Client: The target is an MmcQ/YjbR family DNA-binding protein.

Target sequence: MTVDDFRRIALSLEGAEEGSHMGAVDFRVGGRIFATLASAREGYGNLMLTPEQQRDFVEEAPDLFLAIKGGWGRMGATHIRLAAVQEDVLAGALRAAWKTGLEKSKRSGQAKTKKKKPLHG

Starting nanobody: QLQLVESGGGLVQAGGSMRLSCAASRNIVLADFGWHRQAPGKQRELVAKIRARRTSYADSVKGRFTISRDNTKNTVYLQMNSLKVEDTAVYYCAAELYFEWGPYWGQGTQVTVSS

The predicted pose of the binder on its target:
């Protein structure tokens, strides 16, 4: 897959918007970044996954996914190797990141959801 | 569109072993897979589930059945050991993809355990 393919698929997701941060293209849903092209020169797309999703993706396909170094990687930020990935896997990975971003946007103190209550415990 | 095809079923004696296969028509990376079974006159039940390398099992098969996957072959397996007559059922493969909602079902394969 190419950088243009990554961009096309990211923007196909409902409510996805293109932006930029520190000179790199990013993709946002509900104001939250779910993907970036900040590592495109190294052959990577970047996905904002949960640590659990990252573990699953890296374990299942270590030739396609690796954790971003440092604190971002510990929080779930994950490289995807664009040259190695097929379209259906890239689309699934972008949708997972987008869904996570959408869910987080709904929880960030912007109480737009009806009847959502904090959990005790 | 995802298609799932089960194979490997048949007749086996109690105490025997059998391996089921589920071939997927597309790449199965980022999918949850499950094996379900339906015995005559009973509801379909989840038997085993896999995501990445994490697995879970129904209590009735724990320690006897093993689910696994080979992403290079787009195939999920169910290794069934120490088979019992009560394991007799039609076994179904099911999948759930992030970008395409499921579940997608195979047509099933018959497993018959004779005493």
């Amino acid at each position: 897959m190419t950088v243009d393919d990554f961009r096309r698929i990211a923007l196909s997701l409902e409510g996805a918007e293109e932006g930029s941060h520190m000179g790199a293209v990013d993709f946002r849903v509900g104001g939250r970044i779910f993907a970036t092209l900040a590592s495109a020169r190294e052959g990577y797309g970047n996905l904002m996954l949960t640590p659990e999703q990252q573990r699953d993706f890296v374990e299942e396909a270590p030739d396609l996914f690796l954790a971003i170094k440092g604190g971002w990687g510990r929080m779930g930020a994950t490289h995807i190797r664009l040259a190695a990935v097929q379209e259906d896997v890239l689309a699934g990975a972008l949708r997972a990141a987008w869904k996570t971003g959408l869910e987080k946007s709904k929880r960030s103190g912007q109480a737009k959801t009806k009847k959502k209550k904090p959990l005790h415990g | 569109q995802l298609q799932l095809v089960e194979s490997g079923g048949g007749l086996v004696q109690a105490g025997g072993s059998m391996r089921l296969s589920c071939a997927a028509s597309r790449n199965i990376v980022l999918a949850d897979f499950g094996w379900h079974r339906q015995a005559p006159g009973k509801q379909r039940e989840l038997v085993a589930k896999i995501r990445a390398r994490r697995t879970s099992y129904a209590d009735s098969v724990k320690g006897r059945f093993t689910i696994s996957r080979d992403n290079t072959k787009n195939t999920v397996y169910l290794q069934m050991n120490s088979l019992k007559v009560e394991d007799t059922a039609v076994y179904y493969c099911a999948a759930e993809l992030y970008f395409e909602w499921g579940p997608y079902w195979g047509q099933g394969t018959q497993v018959t355990v004779s005493s």

Consultant: All structures and binding effects discussed here are predicted by computation, and none is measured.

Client: The first round makes R54Q + F99L in the binder. What happens?

Consultant: Predicted affinity decreases, so the starting design remains the baseline. In CDR2, R54 forms a salt bridge with target D56 and lies against target R55, while F99 in CDR3 rests on target G92 and R95. Glutamine removes the charge and leucine removes the ring. The variant has no reliably modelled position on the target, so its new contacts are unknown, and either mutation could be responsible.

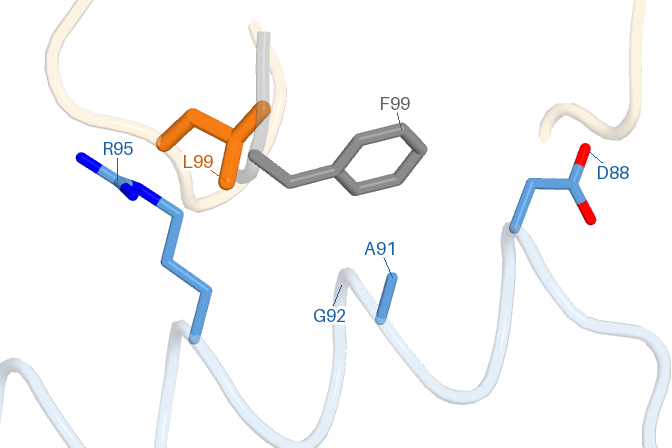
F99L is shown near target G92 and R95, with the old side chain gray, the new one orange and target residues blue. The close-ups each come from a single predicted structure, whose polar contacts are dashed; a bond that most other predictions lack is treated as absent in the text.

Client: What about R54L alone?

Consultant: This also lowers predicted affinity, and the binding arrangement is uncertain. Leucine would end the like-charge encounter with target R55, but it cannot pair with target D56. The attraction appears to be worth more than the repulsion costs.

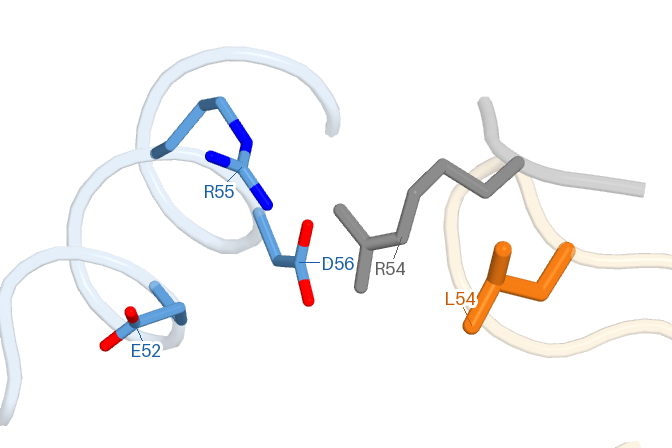
R54L is shown with target E52, R55 and D56.

Client: How does Y98I fare in CDR3?

Consultant: Predicted affinity falls. The binder's tyrosine sits against target F57 and A96, whereas the isoleucine variant cannot be placed with confidence. A shorter, branched side chain may be unable to cover that hydrophobic surface as a flat ring does.

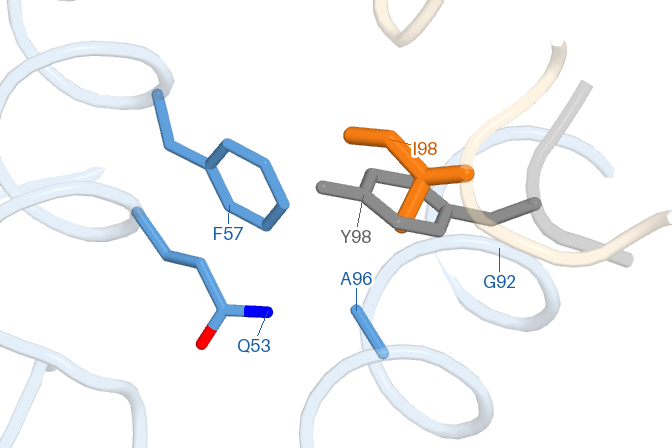
Y98I appears among target Q53, F57, G92 and A96.

Client: And W101D, further along that loop?

Consultant: Predicted affinity is about the same, and the baseline keeps W101. The tryptophan leans on target K99, which the aspartate only grazes. No salt bridge appears despite the opposite charges, and the tryptophan's packing seems to contribute little in this design.

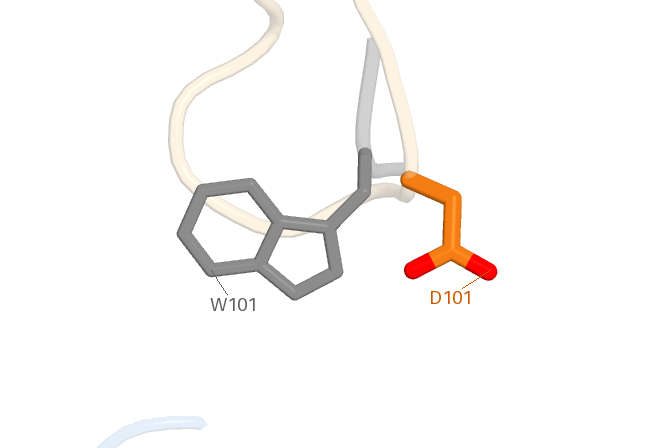
W101D is shown with the old binder superimposed on the new pose.

Client: What does I28N + L30N do in CDR1?

Consultant: It decreases predicted affinity. Binder I28 only brushes target E60, but L30 nestles among target F57, F65, G92 and A93, and its backbone hydrogen-bonds to E60. No dependable complex emerges for the variant. A polar amide on that hydrophobic patch is the likelier problem, although the pair does not isolate it.

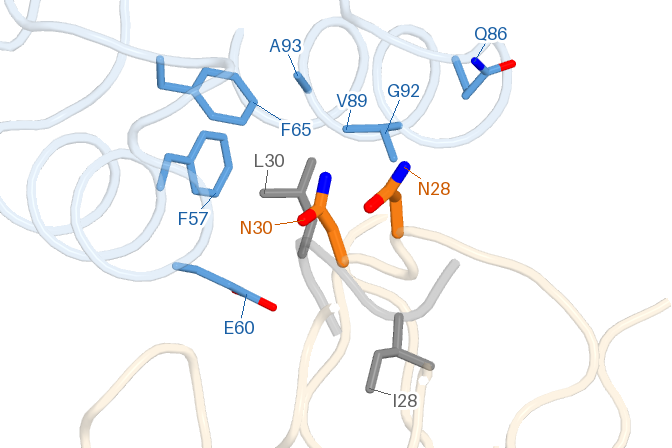
I28N + L30N is overlaid on the earlier pose, near target F57, E60, F65 and V89.

Client: Suppose the pair is L30N + W101D.

Consultant: Again predicted affinity drops, with no clear placement of the binder. Since W101D alone changes little, this points more directly to L30N. Asparagine is close to leucine in size, but burying its amide without hydrogen-bond partners is generally costly.

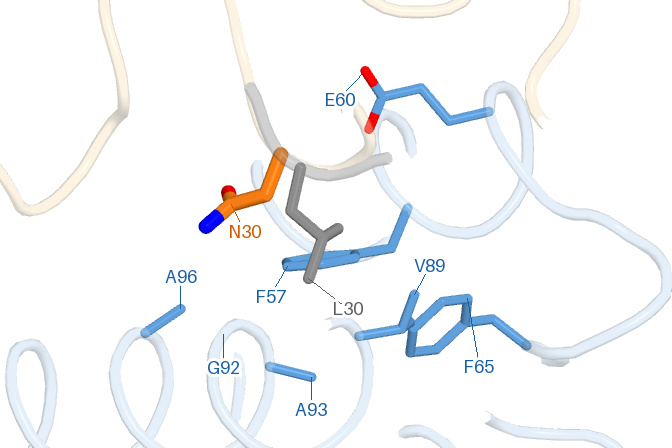
L30N is shown amid target F57, F65, G92 and A93.

Client: Next comes N27D + Y98D.

Consultant: The result is a decrease in predicted affinity. In the baseline, N27 of CDR1 lightly touches target D88 and V89, and Y98 covers target F57 and A96. The new contacts cannot be trusted, but losing the ring and adding negative charge near an acid-rich surface are both plausible penalties.

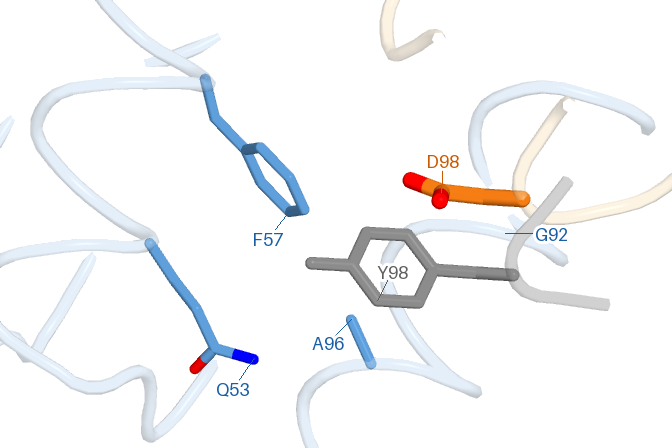
Y98D is drawn beside target Q53, F57, G92 and A96.

Client: How about L30N + F99E?

Consultant: Predicted affinity goes down, and the variant's position is unresolved. Both mutations put polar groups where hydrophobic side chains meet the target helix around G92. Glutamate could in principle pair with target R95, but its own effect cannot be separated from that of L30N.

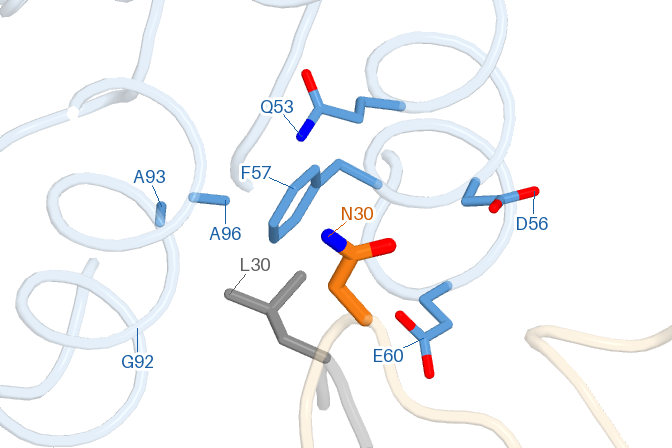
L30N is pictured with target F57, E60, G92 and A93.

Client: What follows from R26H in CDR1?

Consultant: Predicted affinity is essentially unchanged, so R26 stays. Neither arginine nor histidine keeps a steady contact with the target, which fits a position outside the interface.

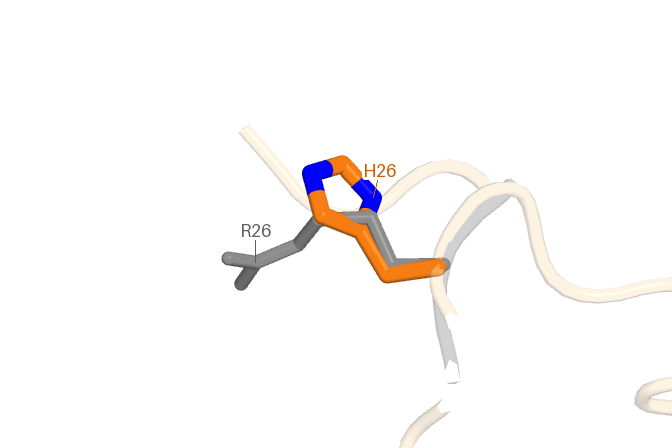
R26H is shown with the old binder aligned to the new pose.

Client: And R51W in CDR2?

Consultant: That mutation reduces predicted affinity. Binder R51 lies against target D56 and forms a salt bridge with it. Tryptophan is neutral, bulky and rigid, and no convincing complex is modelled with it. Lost charge pairing, crowding or both could explain this.

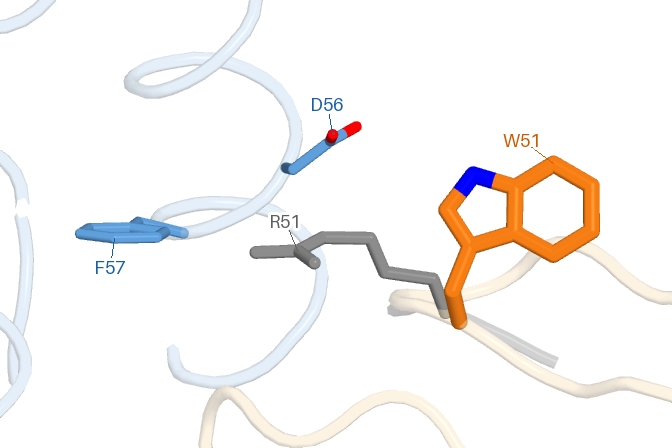
R51W appears next to target D56 and F57.

Client: What does the round with R26Y + F99M give?

Consultant: Lower predicted affinity, with the binding geometry left in doubt. Binder position 26 has no lasting contact in the baseline and tolerates histidine, so suspicion falls on the flexible methionine replacing the ring against target G92 and R95. Tyrosine at 26 is not tested alone, however.

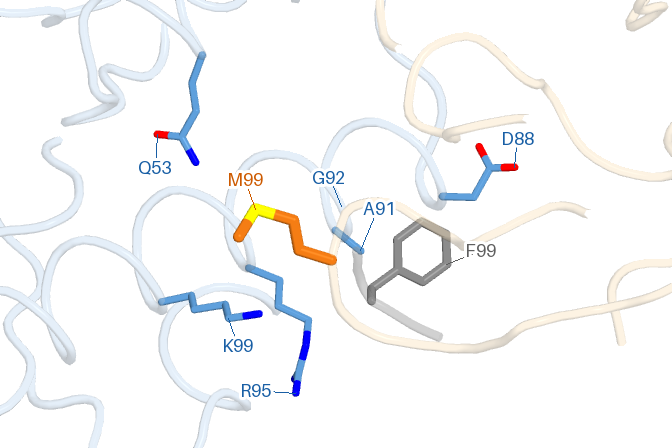
F99M is overlaid on the earlier pose, near target G92, R95 and K99.

Client: What about V29I + L97P?

Consultant: Predicted affinity increases, and this becomes the baseline. In CDR1, the slightly larger I29 keeps valine's contact with target V89 and also reaches target E60. In CDR3, P97 just grazes target K99, where leucine has no steady contact.

The neighbours shift too. Binder Y98 trades packing on target A96 for target D56, and binder E100 gains a backbone hydrogen bond to target K99. Binder D32 comes near the like-charged D56, a possible cost. Proline restricts the backbone and may reshape the loop, but the credit belongs to the pair.

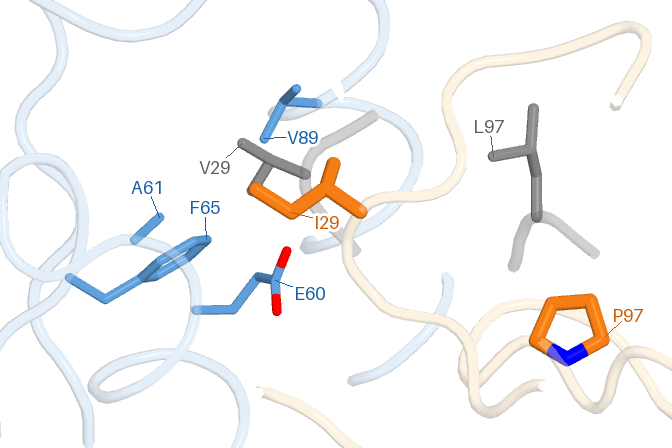
V29I + L97P is shown with target E60, A61, F65 and V89.

Client: On that baseline, what does F99L + G102R do?

Consultant: Predicted affinity decreases sharply, and the binder can no longer be placed reliably. In the baseline, F99 rests on target G92 and R95 and makes a backbone hydrogen bond to R95. Binder G102 has no stable contact, but glycine allows backbone shapes that arginine disfavors. Either mutation might disturb CDR3.

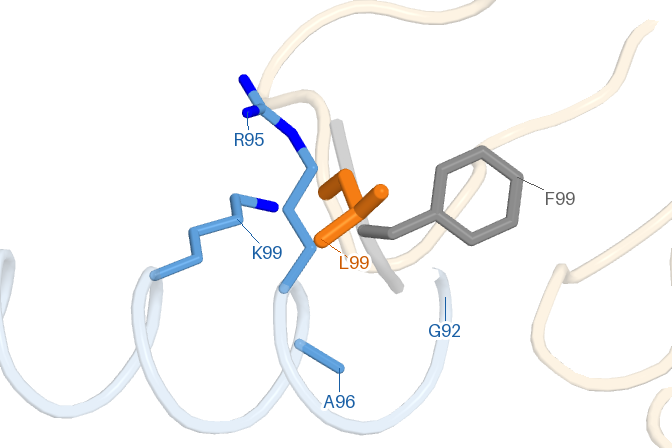
F99L is superimposed on the earlier pose, beside target G92, R95, A96 and K99.

Client: And F99A + P103V?

Consultant: Here predicted affinity rises, and both mutations are carried forward. Binder A99 keeps the packing on target G92 and R95 and the backbone hydrogen bond, so those contacts do not require a ring. Binder position 103 stays off the target as either proline or valine, while Y98 gains a backbone hydrogen bond to target K99. The loop may settle differently, though neither mutation can be credited alone.

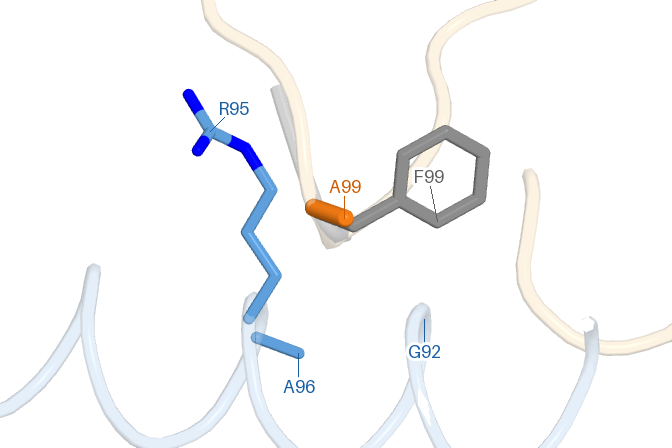
F99A is drawn with target G92, R95 and A96.

Client: What happens with A99Y at the same position?

Consultant: It increases predicted affinity and sets a new baseline. Tyrosine retains alanine's contacts with target G92 and R95. Elsewhere, binder E100 gains a salt bridge with target R95, and framework R69 now packs against target E60. Binder R51 loses its packing on target E52, and Y98 loses its backbone bond to target K99. The benefit may come from the broader side chain or from the new charge pair beside it.

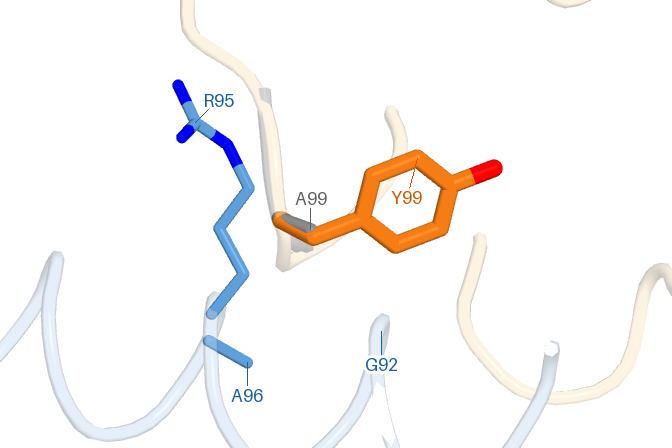
A99Y appears alongside target G92, R95 and A96.

Client: How does A52Y fare in CDR2?

Consultant: There is a large decrease in predicted affinity. The binder's alanine fits against target D56 and E59. Tyrosine instead lies on target E59 and E60 and hydrogen-bonds to the E59 backbone, while binder R69 loses its packing on E60. Even with that new bond, and with binder D32 no longer close to D56, the bulky ring seems to spoil a close fit.

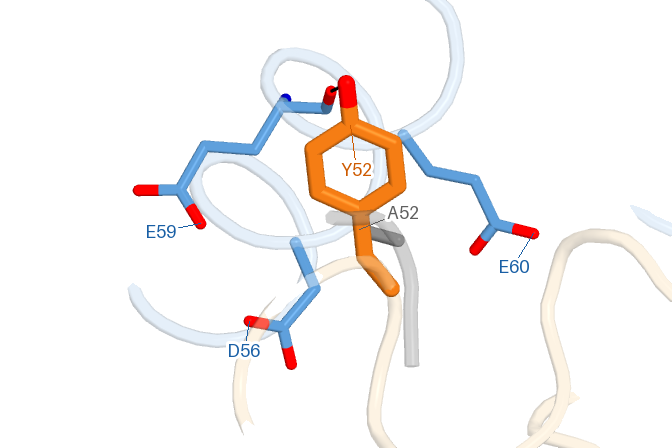
A52Y is shown with target D56, E59 and E60.

Client: What does R54L do on the current baseline?

Consultant: Predicted affinity declines, as it does on the starting design. Binder R54 now forms salt bridges with target D56 and E59, whereas leucine makes no lasting contact. This supports the idea that a long, positive side chain pays here despite nearby target R55.

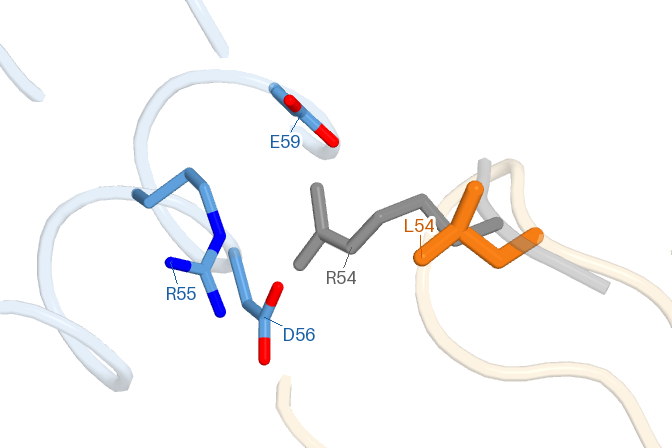
R54L is pictured near target R55, D56 and E59.

Client: And L30D?

Consultant: Predicted affinity falls steeply, leaving no trustworthy model of the complex. The binder's leucine occupies the patch formed by target F57, F65, G92 and A93. A carboxylate there would have to shed water with no positive partner to compensate. This single mutation agrees with the pairs containing L30N: the site appears to need a hydrophobic group.

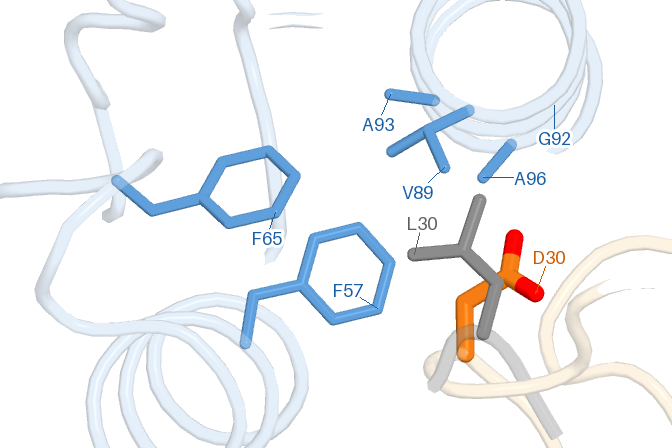
L30D is overlaid on the earlier pose, among target F57, F65, G92 and A93.

Client: What about R51K?

Consultant: Predicted affinity increases, and the mutation is kept. In the baseline, binder R51 forms a salt bridge with target E52 and only packs against target D56. Lysine packs against both and forms salt bridges with both. Its compact charged tip may fit between the acids better, while the neutral tryptophan tried earlier could pair with neither.

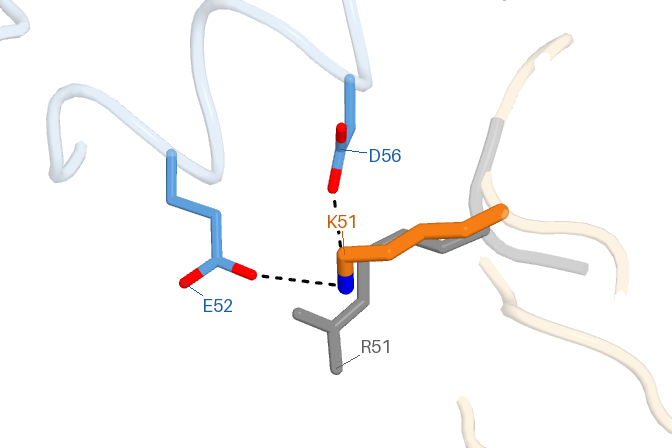
R51K is shown with target E52 and D56.

Client: Which design is best overall?

Consultant: The one carrying V29I + R51K + L97P + F99Y + P103V relative to the start. Its predicted affinity is far higher, and its interface is modelled with confidence.

Final sequence: QLQLVESGGGLVQAGGSMRLSCAASRNIILADFGWHRQAPGKQRELVAKIKARRTSYADSVKGRFTISRDNTKNTVYLQMNSLKVEDTAVYYCAAEPYYEWGVYWGQGTQVTVSS

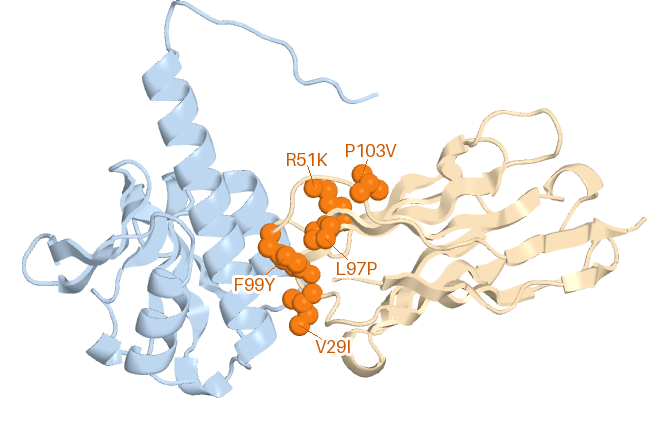
The whole final complex shows the target in pale blue and the binder in pale orange, with side chains that differ from the start as orange spheres.

Client: So what does this target want from a binder?

Consultant: The predictions favor a hydrophobic anchor in CDR1, with L30 against target F57, F65, V89, G92 and A93, and I29 alongside. They also favor positive CDR2 side chains facing the acidic helix: K51 for target E52 and D56, and R54 for target D56 and E59, with a small A52 between them. Framework R69 and N71 hold target E60.

In CDR3, the favored design has an aromatic Y98 against target Q53, D56 and F57, and Y99 against target G92 and R95, with E100 pairing with R95. Position 99 follows no simple size rule, since alanine also appears in an improved design, while leucine, methionine and glutamate appear only in losing pairs. Binder P97 and V103 may help shape the loop, but neither is tested alone.

The predictions argue against polar or charged residues at binder position 30, bulk at 52, loss of the ring at 98, and loss of positive charge at 51 or 54.